# Fitting a minibinder to a PadR-family protein

How do you hold a surface that mixes exposed rings, small residues and charges? Our site, on a PadR N-terminal domain-containing transcription regulator from Actinomycetes, posed that problem. Its helices presented tyrosines and prolines, with acidic and basic side chains nearby and a glycine-rich turn between strands. A partner had to cover the nonpolar patches while compensating polar groups for the water they lost.

The target sequence: MLALLHERPMHGYEMIQELEQRTGGIWRPSPGSVYPTLQLLEDEGLIVAEESGGRKRFVLTDAGRPEAEAAAQNAPWQEYGAENVSQAQEFRDAAIGIMDALRQVGFNGTSEQRAQALEVLTETRRKLYAILAD

The starting design, a 93-residue minibinder: SNNDKLYGEIFVSAFRDLVDRIALQVMLLDMKAVDELTEKDIREIARLTRIIKAALKIAKRYKKKYPELKEAEIALAYALRELREKERLIRRR

Co-folded model of the target and the binder:
């Protein structure tokens, strides 16, 4: 989160959205983990809340700038280059497509078609776990 | 027993999911300026405040048995502080 604040002031929810977008959906921090992290950074004097019209965003302090710069150099999304993000998006899109096909078989399929789909799912699960074993 | 461990894991998971939903709702309210808040939003602040206070009692009671709830307690306390600050700003206007 310091790496994001190095770029610009952000709201807590904006940080969640940015991390999800930059990692292609691979990593999305839970809202319940964001608040403890913000508390820690505030307690260490690295960030402060800035308020305008009742809207809140977090900004770096002078003490926080060097740590944010260091975090930006080691940011997880730098390890996920454009090609890696594209591959993750392709993986996600393929998984969504499989789920949509399963819904169609479940809603529109005959009992025999559903049984065949179960066989496909069972074999697919086995093959996927076999890949992880390598 | 295995049932006690399973129920504890279900409880911790459900409680963390509740905290995530609470934190999200507080974040969405924090994104609104005071003059953008509706009467419904103001009622939601009061409702969330009551829920957070109840959830904090649960987290404080069970954090020794389930240390995972320490982080949830911090999140809930932070969310409560955010709502109280929002209420203070509403009263200024």
């Amino acid at each position: 989160m310091l790496a994001l604040l190095h770029e610009r002031p952000m709201h807590g929810y904006e940080m969640i959205q940015e991390l999800e977008q930059r990692t292609g959906g691979i990593w999305r921090p839970s809202p319940g983990s964001v608040y403890p992290t913000l508390q820690l950074l505030e307690d260490e004097g690295l960030i402060v809340a800035e308020e305008s019209g009742g809207r809140k965003r977090f900004v770096l302090t002078d003490a926080g700038r060097p740590e944010a710069e260091a975090a930006a150099q080691n940011a997880p999304w730098q390890e996920y280059g454009a090609e890696n993000v594209s591959q993750a998006q392709e993986f996600r899109d393929a998984a969504i497509g499989i789920m949509d096909a399963l819904r169609q078989v479940g809603f529109n399929g005959t009992s025999e078609q559903r049984a065949q789909a179960l066989e496909v799912l069972t074999e697919t699960r086995r093959k996927l776990y076999a890949i992880l074993a390598d | 027993s295995n049932n006690d461990k399973l129920y504890g894991e279900i409880f911790v998971s459900a409680f963390r999911d509740l905290v995530d939903r609470i934190a999200l709702q507080v974040m969405l309210l924090d994104m609104k300026a005071v003059d953008e808040l509706t009467e419904k939003d103001i009622r939601e602040i009061a409702r969330l405040t009551r829920i957070i206070k109840a959830a904090l009692k649960i987290a404080k009671r069970y954090k020794k048995k389930y240390p995972e709830l320490k982080e949830a307690e911090i999140a809930l306390a932070y969310a409560l502080r955010e709502l109280r600050e929002k209420e203070r700003l509403i009263r200024r206007r």

All structures and binding effects here came from computation, and none was an experimental finding.

At the start, the binder's first and third helices lay across the target's Y13, P31, Y35 and P36, while the loop after its first helix reached G53 and R55. In each round, a script mutated the best design so far, the incumbent, and the variant was compared with it.

## 1. Binder position 34

V to A at position 34 was predicted to be harmless, with no real gain, and was not kept. The backbone of this loop valine had hydrogen-bonded to that of target G53, whereas alanine only grazed target G54. Meanwhile, binder D30 gained a hydrogen bond to target H11, which may have offset the loss.

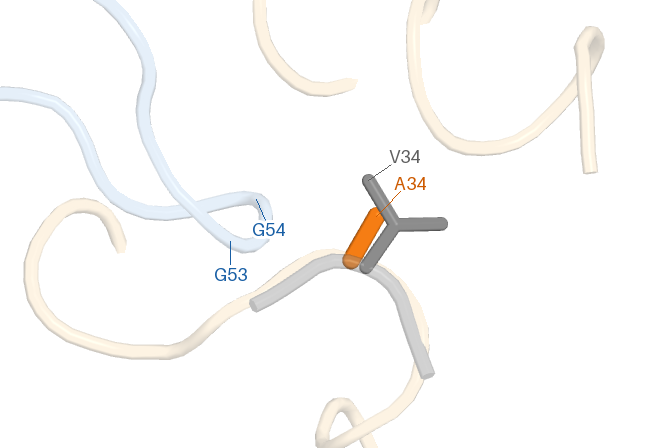
V to A at position 34 near G53 and G54, with the old side chain gray, the new one orange and target residues blue. Here and below, any dashes link polar atoms that lie close in one sampled model; the discussion ignores those that don't recur across predictions.

## 2. Binder positions 20, 30, 78 and 81

Together, D to H at position 20, D to S at 30, Y to I at 78 and R to G at 81 gave a far poorer predicted binder, which could not be placed reliably.

On the first helix, D20 had touched target P31 and hydrogen-bonded to the G32 backbone, and D30 had met target H11. On the third, Y78 had contacted target Y35, L38 and Q39 and hydrogen-bonded to E42, which also formed a salt bridge with binder R81. Isoleucine and glycine could supply neither polar link, a plausible cost, though no mutation could be blamed individually.

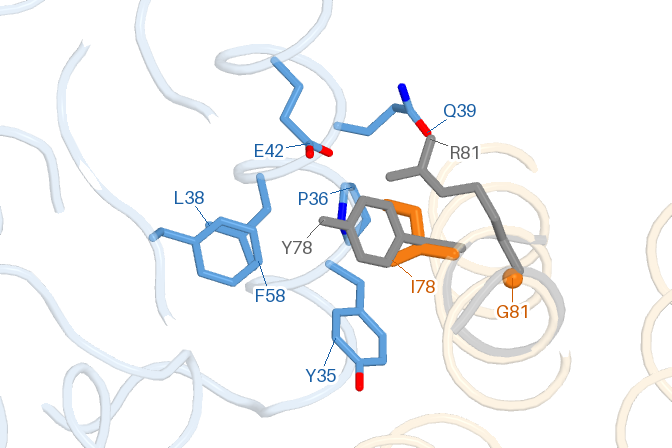
Y to I at position 78 and R to G at 81, overlaid on the earlier pose by target Y35, L38, Q39 and E42.

## 3. Binder position 30

With D to N at position 30, predicted affinity increased, and the variant became the incumbent. Near the end of the first helix, aspartate had rested against target H11. Asparagine instead lay against target K56, and their backbones formed a hydrogen bond. Since that bond used no side-chain atoms, the neutral amide may have helped indirectly, letting the helix end settle against the target's strand.

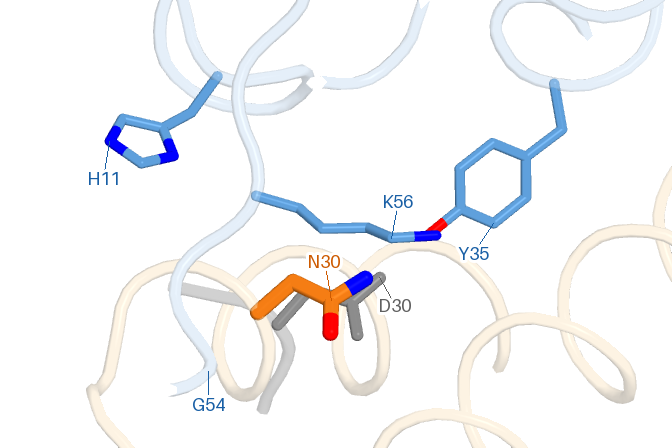
D to N at position 30, with target H11, Y35, G54 and K56.

## 4. Binder position 9

E to M at position 9 left predicted affinity essentially unchanged, so the incumbent stayed. Neither residue at this first-helix position made lasting contact with the target.

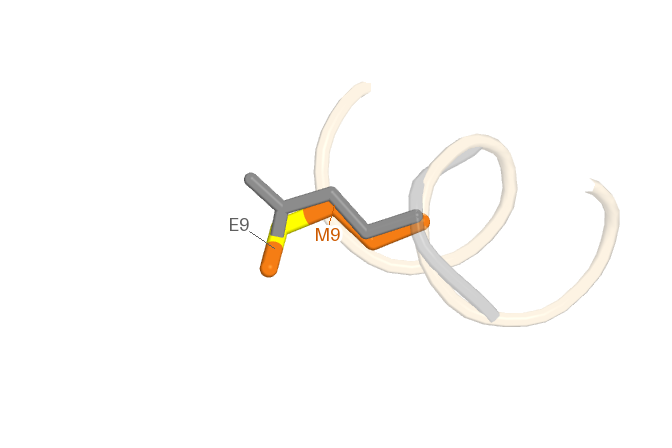
E to M at position 9, with no target residue close enough to draw.

## 5. Binder positions 26, 71, 75 and 86

Next came V to I at position 26, E to Y at 71, A to T at 75 and K to Q at 86. The set was predicted to be very harmful and yielded no dependable binding pose.

Binder V26 had touched target Y35. Along the third helix, E71 and A75 had met target P36, A75 also touched G32, and K86 hydrogen-bonded to the target's G54 backbone. Larger side chains may have crowded the proline, but the mutations were not separated.

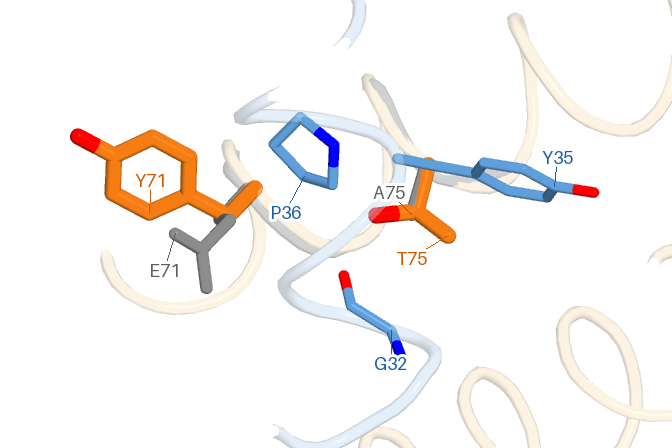
A to T at position 75 and E to Y at 71, overlaid on the earlier pose by target G32, Y35 and P36.

## 6. Binder position 26

V to T at position 26 was predicted to be neutral and was not adopted. Threonine, shaped much like valine, preserved the contact with target Y35, suggesting that this spot tolerated a hydroxyl. Elsewhere, binder M27 gained a backbone hydrogen bond to that tyrosine, while binder A75 lost touch with target G32.

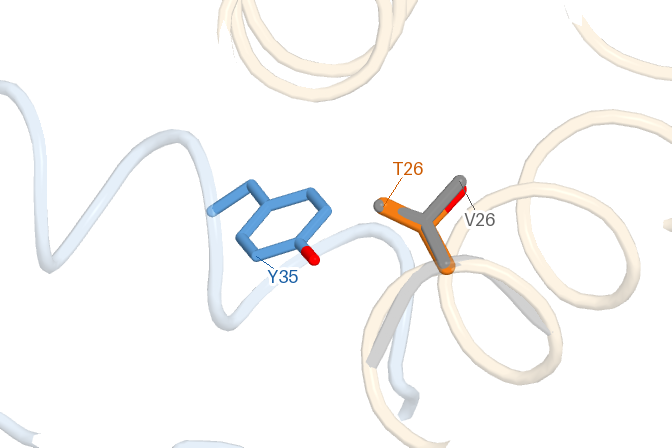
V to T at position 26 beside target Y35.

## 7. Binder positions 20, 28, 32 and 75

Predicted affinity decreased sharply with D to E at position 20, L to M at 28, K to V at 32 and A to E at 75, and the model found no convincing complex.

Binder L28 had leaned on target Y13, and loop residue K32 had brushed target G54 and R55. Binder D20 and A75 had both adjoined target G32. A glycine lets a partner approach closely, so longer, charged side chains may have lacked room, although the other mutations could also have contributed.

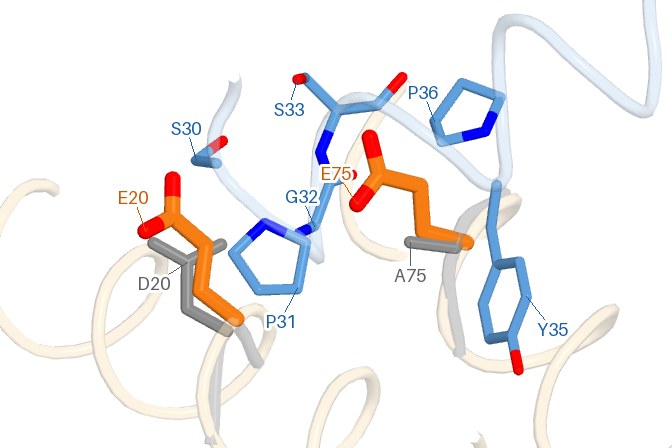
D to E at position 20 and A to E at 75, overlaid on the earlier pose around target P31, G32 and P36.

## 8. Binder position 60

K to R at position 60 made no appreciable difference to predicted binding and was dropped. It preserved a positive charge on the second helix, where neither side chain engaged the target consistently.

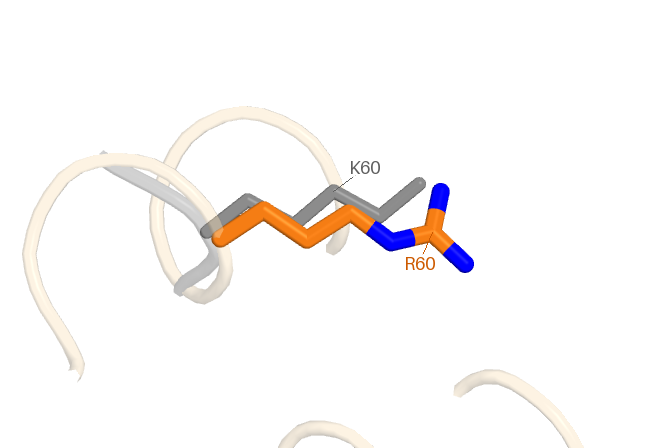
K to R at position 60, with no target residue within drawing range.

## 9. Binder position 32

K to T at position 32 was predicted to be harmless but no improvement, and the incumbent stood. Both residues only skimmed target G54 and R55, so the lysine's charge appeared dispensable. Binder M27 again picked up a backbone hydrogen bond to target Y35 without evident benefit.

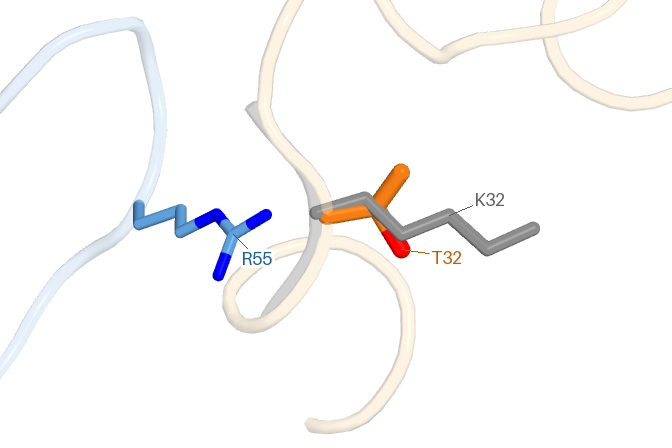
K to T at position 32 near target R55.

## 10. Binder position 24

L to Y at position 24 produced a poorer predicted binder and was rejected. Tyrosine retained this first-helix leucine's contacts with target Y13 and P31 and added a hydrogen bond to Y13. However, binder N30 no longer nestled against target K56. The bulky ring may have shifted the helix, costing more than the new bond returned.

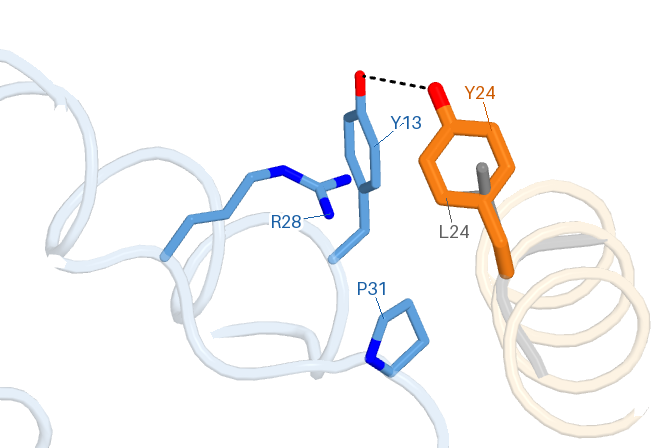
L to Y at position 24 by target Y13, R28 and P31, with the old binder overlaid on the new pose.

## 11. Binder position 14

A to K at position 14 was predicted to be helpful and was carried forward. Neither residue at this first-helix position held a steady contact with the target, so the contacts did not explain the gain.

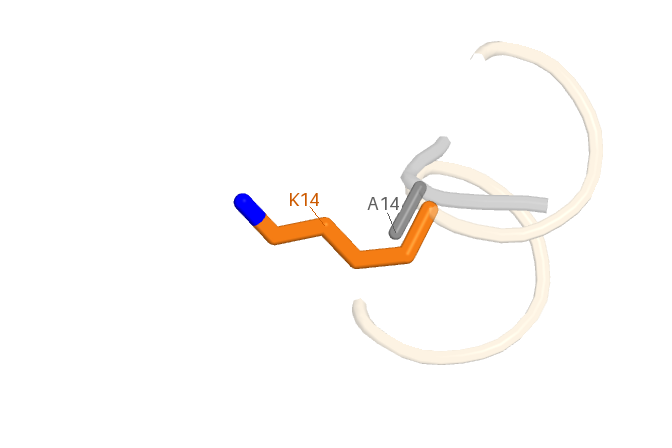
A to K at position 14, with no target residue near enough to show.

## 12. Binder position 88

After R to E at position 88, predicted affinity held about level, and the incumbent remained. This reversed a charge on the third helix, but neither side chain had a stable partner on the target.

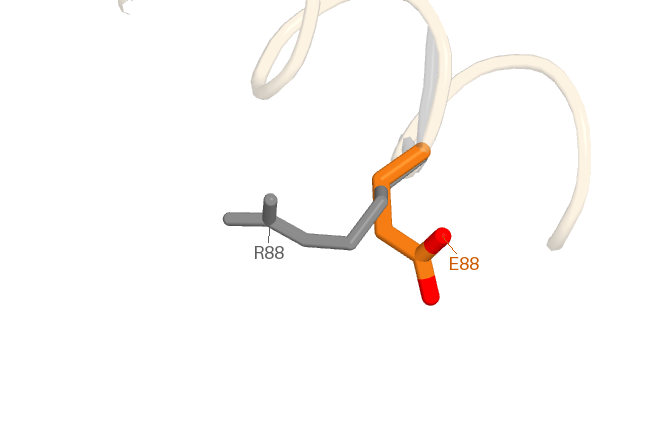
R to E at position 88, with the old binder overlaid on the new pose and no target residue in drawing range.

## 13. Binder positions 27, 30, 36 and 78

Combining M to V at position 27, N to E at 30, E to D at 36 and Y to I at 78 was predicted to be severely harmful, leaving the binding pose uncertain.

Binder M27 had reached target Y13, I16, P31, V34 and Y35, a span that valine probably could not cover. Binder N30 had adjoined target K56, and loop residue E36 had formed a salt bridge with target R55. The broad contact of binder Y78, now including target F58, was also at stake. Any of these mutations could have mattered.

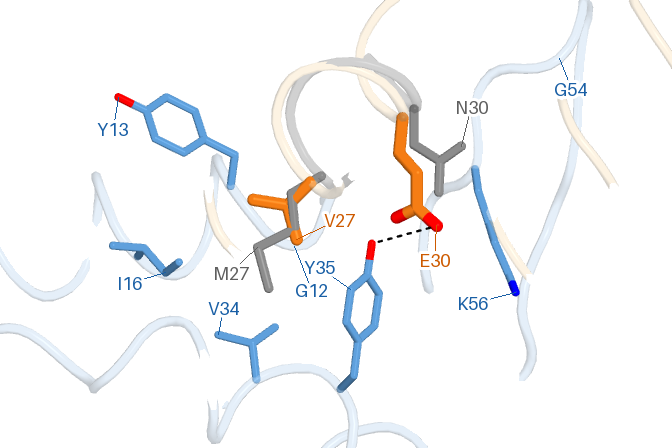
M to V at position 27 and N to E at 30, with target residues including Y13, I16, Y35 and K56.

## 14. Binder positions 24, 47, 52 and 68

L to E at position 24, R to K at 47, I to T at 52 and E to P at 68 gave a better predicted binder, and all were carried into the new incumbent.

Glutamate kept leucine's contacts with target Y13 and P31, hydrogen-bonded to Y13 and formed a salt bridge with target R28. Tyrosine had also bonded to Y13, so charge pairing and a slimmer shape seemed the likelier advantages. Positions 47 and 52 on the second helix and 68 on the third made no persistent target contact before or after, but could still have shared the credit.

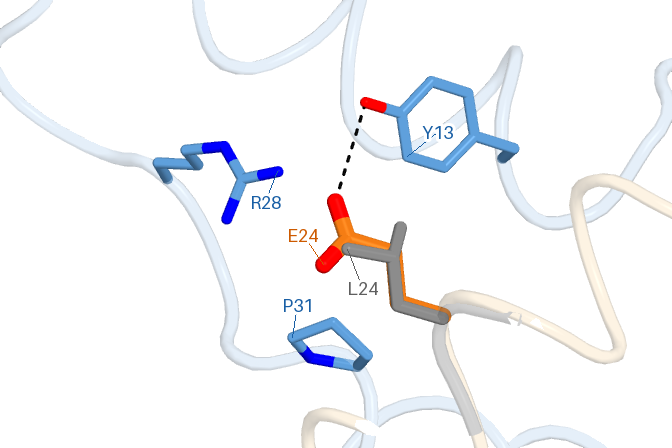
L to E at position 24 among target Y13, R28 and P31.

## 15. Binder position 60

K to R at position 60, now on the updated incumbent, was again predicted to be neutral and was not kept. As before, neither residue maintained contact with the target.

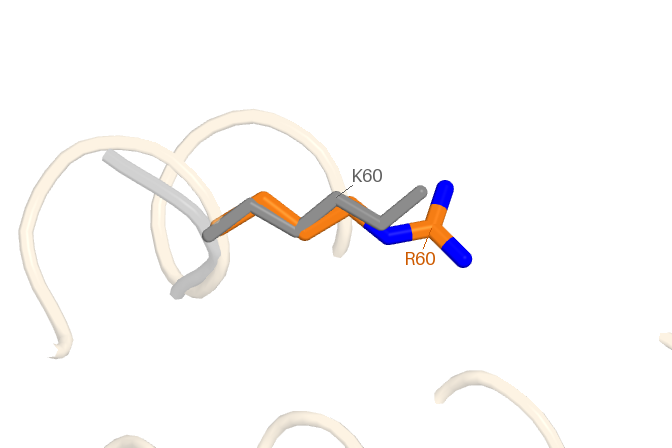
K to R at position 60, with no target residue close enough to appear.

## 16. Binder position 23

With A to W at position 23, predicted affinity decreased steeply, and the incumbent was retained. This first-helix alanine had sat against target P31 and Y35. Tryptophan also reached G32, and binder M31 gained contact with target E14. But binder V26 lost target Y35, and binder E71 and I74 lost target P36. The large ring apparently wedged the surfaces apart.

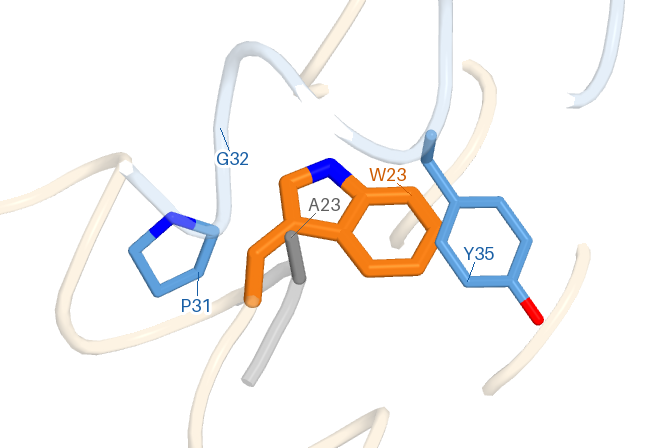
A to W at position 23 against target P31, G32 and Y35.

## What the predictions favored

The best design came from round 14 and was a far better predicted binder than the start, with a confidently modelled interface. It carried K14, E24, N30, K47, T52 and P68.

Its sequence: SNNDKLYGEIFVSKFRDLVDRIAEQVMLLNMKAVDELTEKDIREIAKLTRITKAALKIAKRYKKKYPPLKEAEIALAYALRELREKERLIRRR

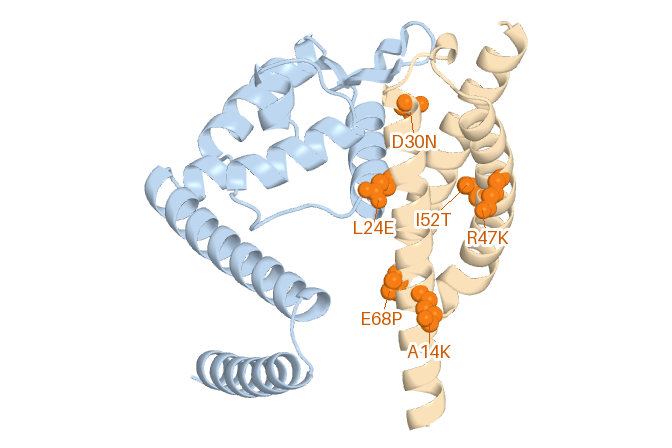
The final complex, with the target pale blue, the binder pale orange and side chains that differ from the start as orange spheres.

The predictions favored a close fit around target P31 and Y35, with small alanine at binder position 23. Binder M27 offered long, nonpolar reach, Y78 a broad ring with a hydroxyl for target E42, and D20 and A75 short side chains beside target G32. Support for these last four was less direct, since they were changed only in groups.

Around that core, the models favored asparagine at binder position 30, beside target K56, and probably glutamate at 24, facing target R28. The best design also paired binder E36 with target R55, binder R81 with target E42 and binder E82 with target K56. Its K14 was helpful in the predictions for reasons the contacts left open.

The clearest things to avoid were tryptophan at position 23 and tyrosine at 24. Each of these large rings added a local interaction, but contacts elsewhere were lost and predicted affinity decreased.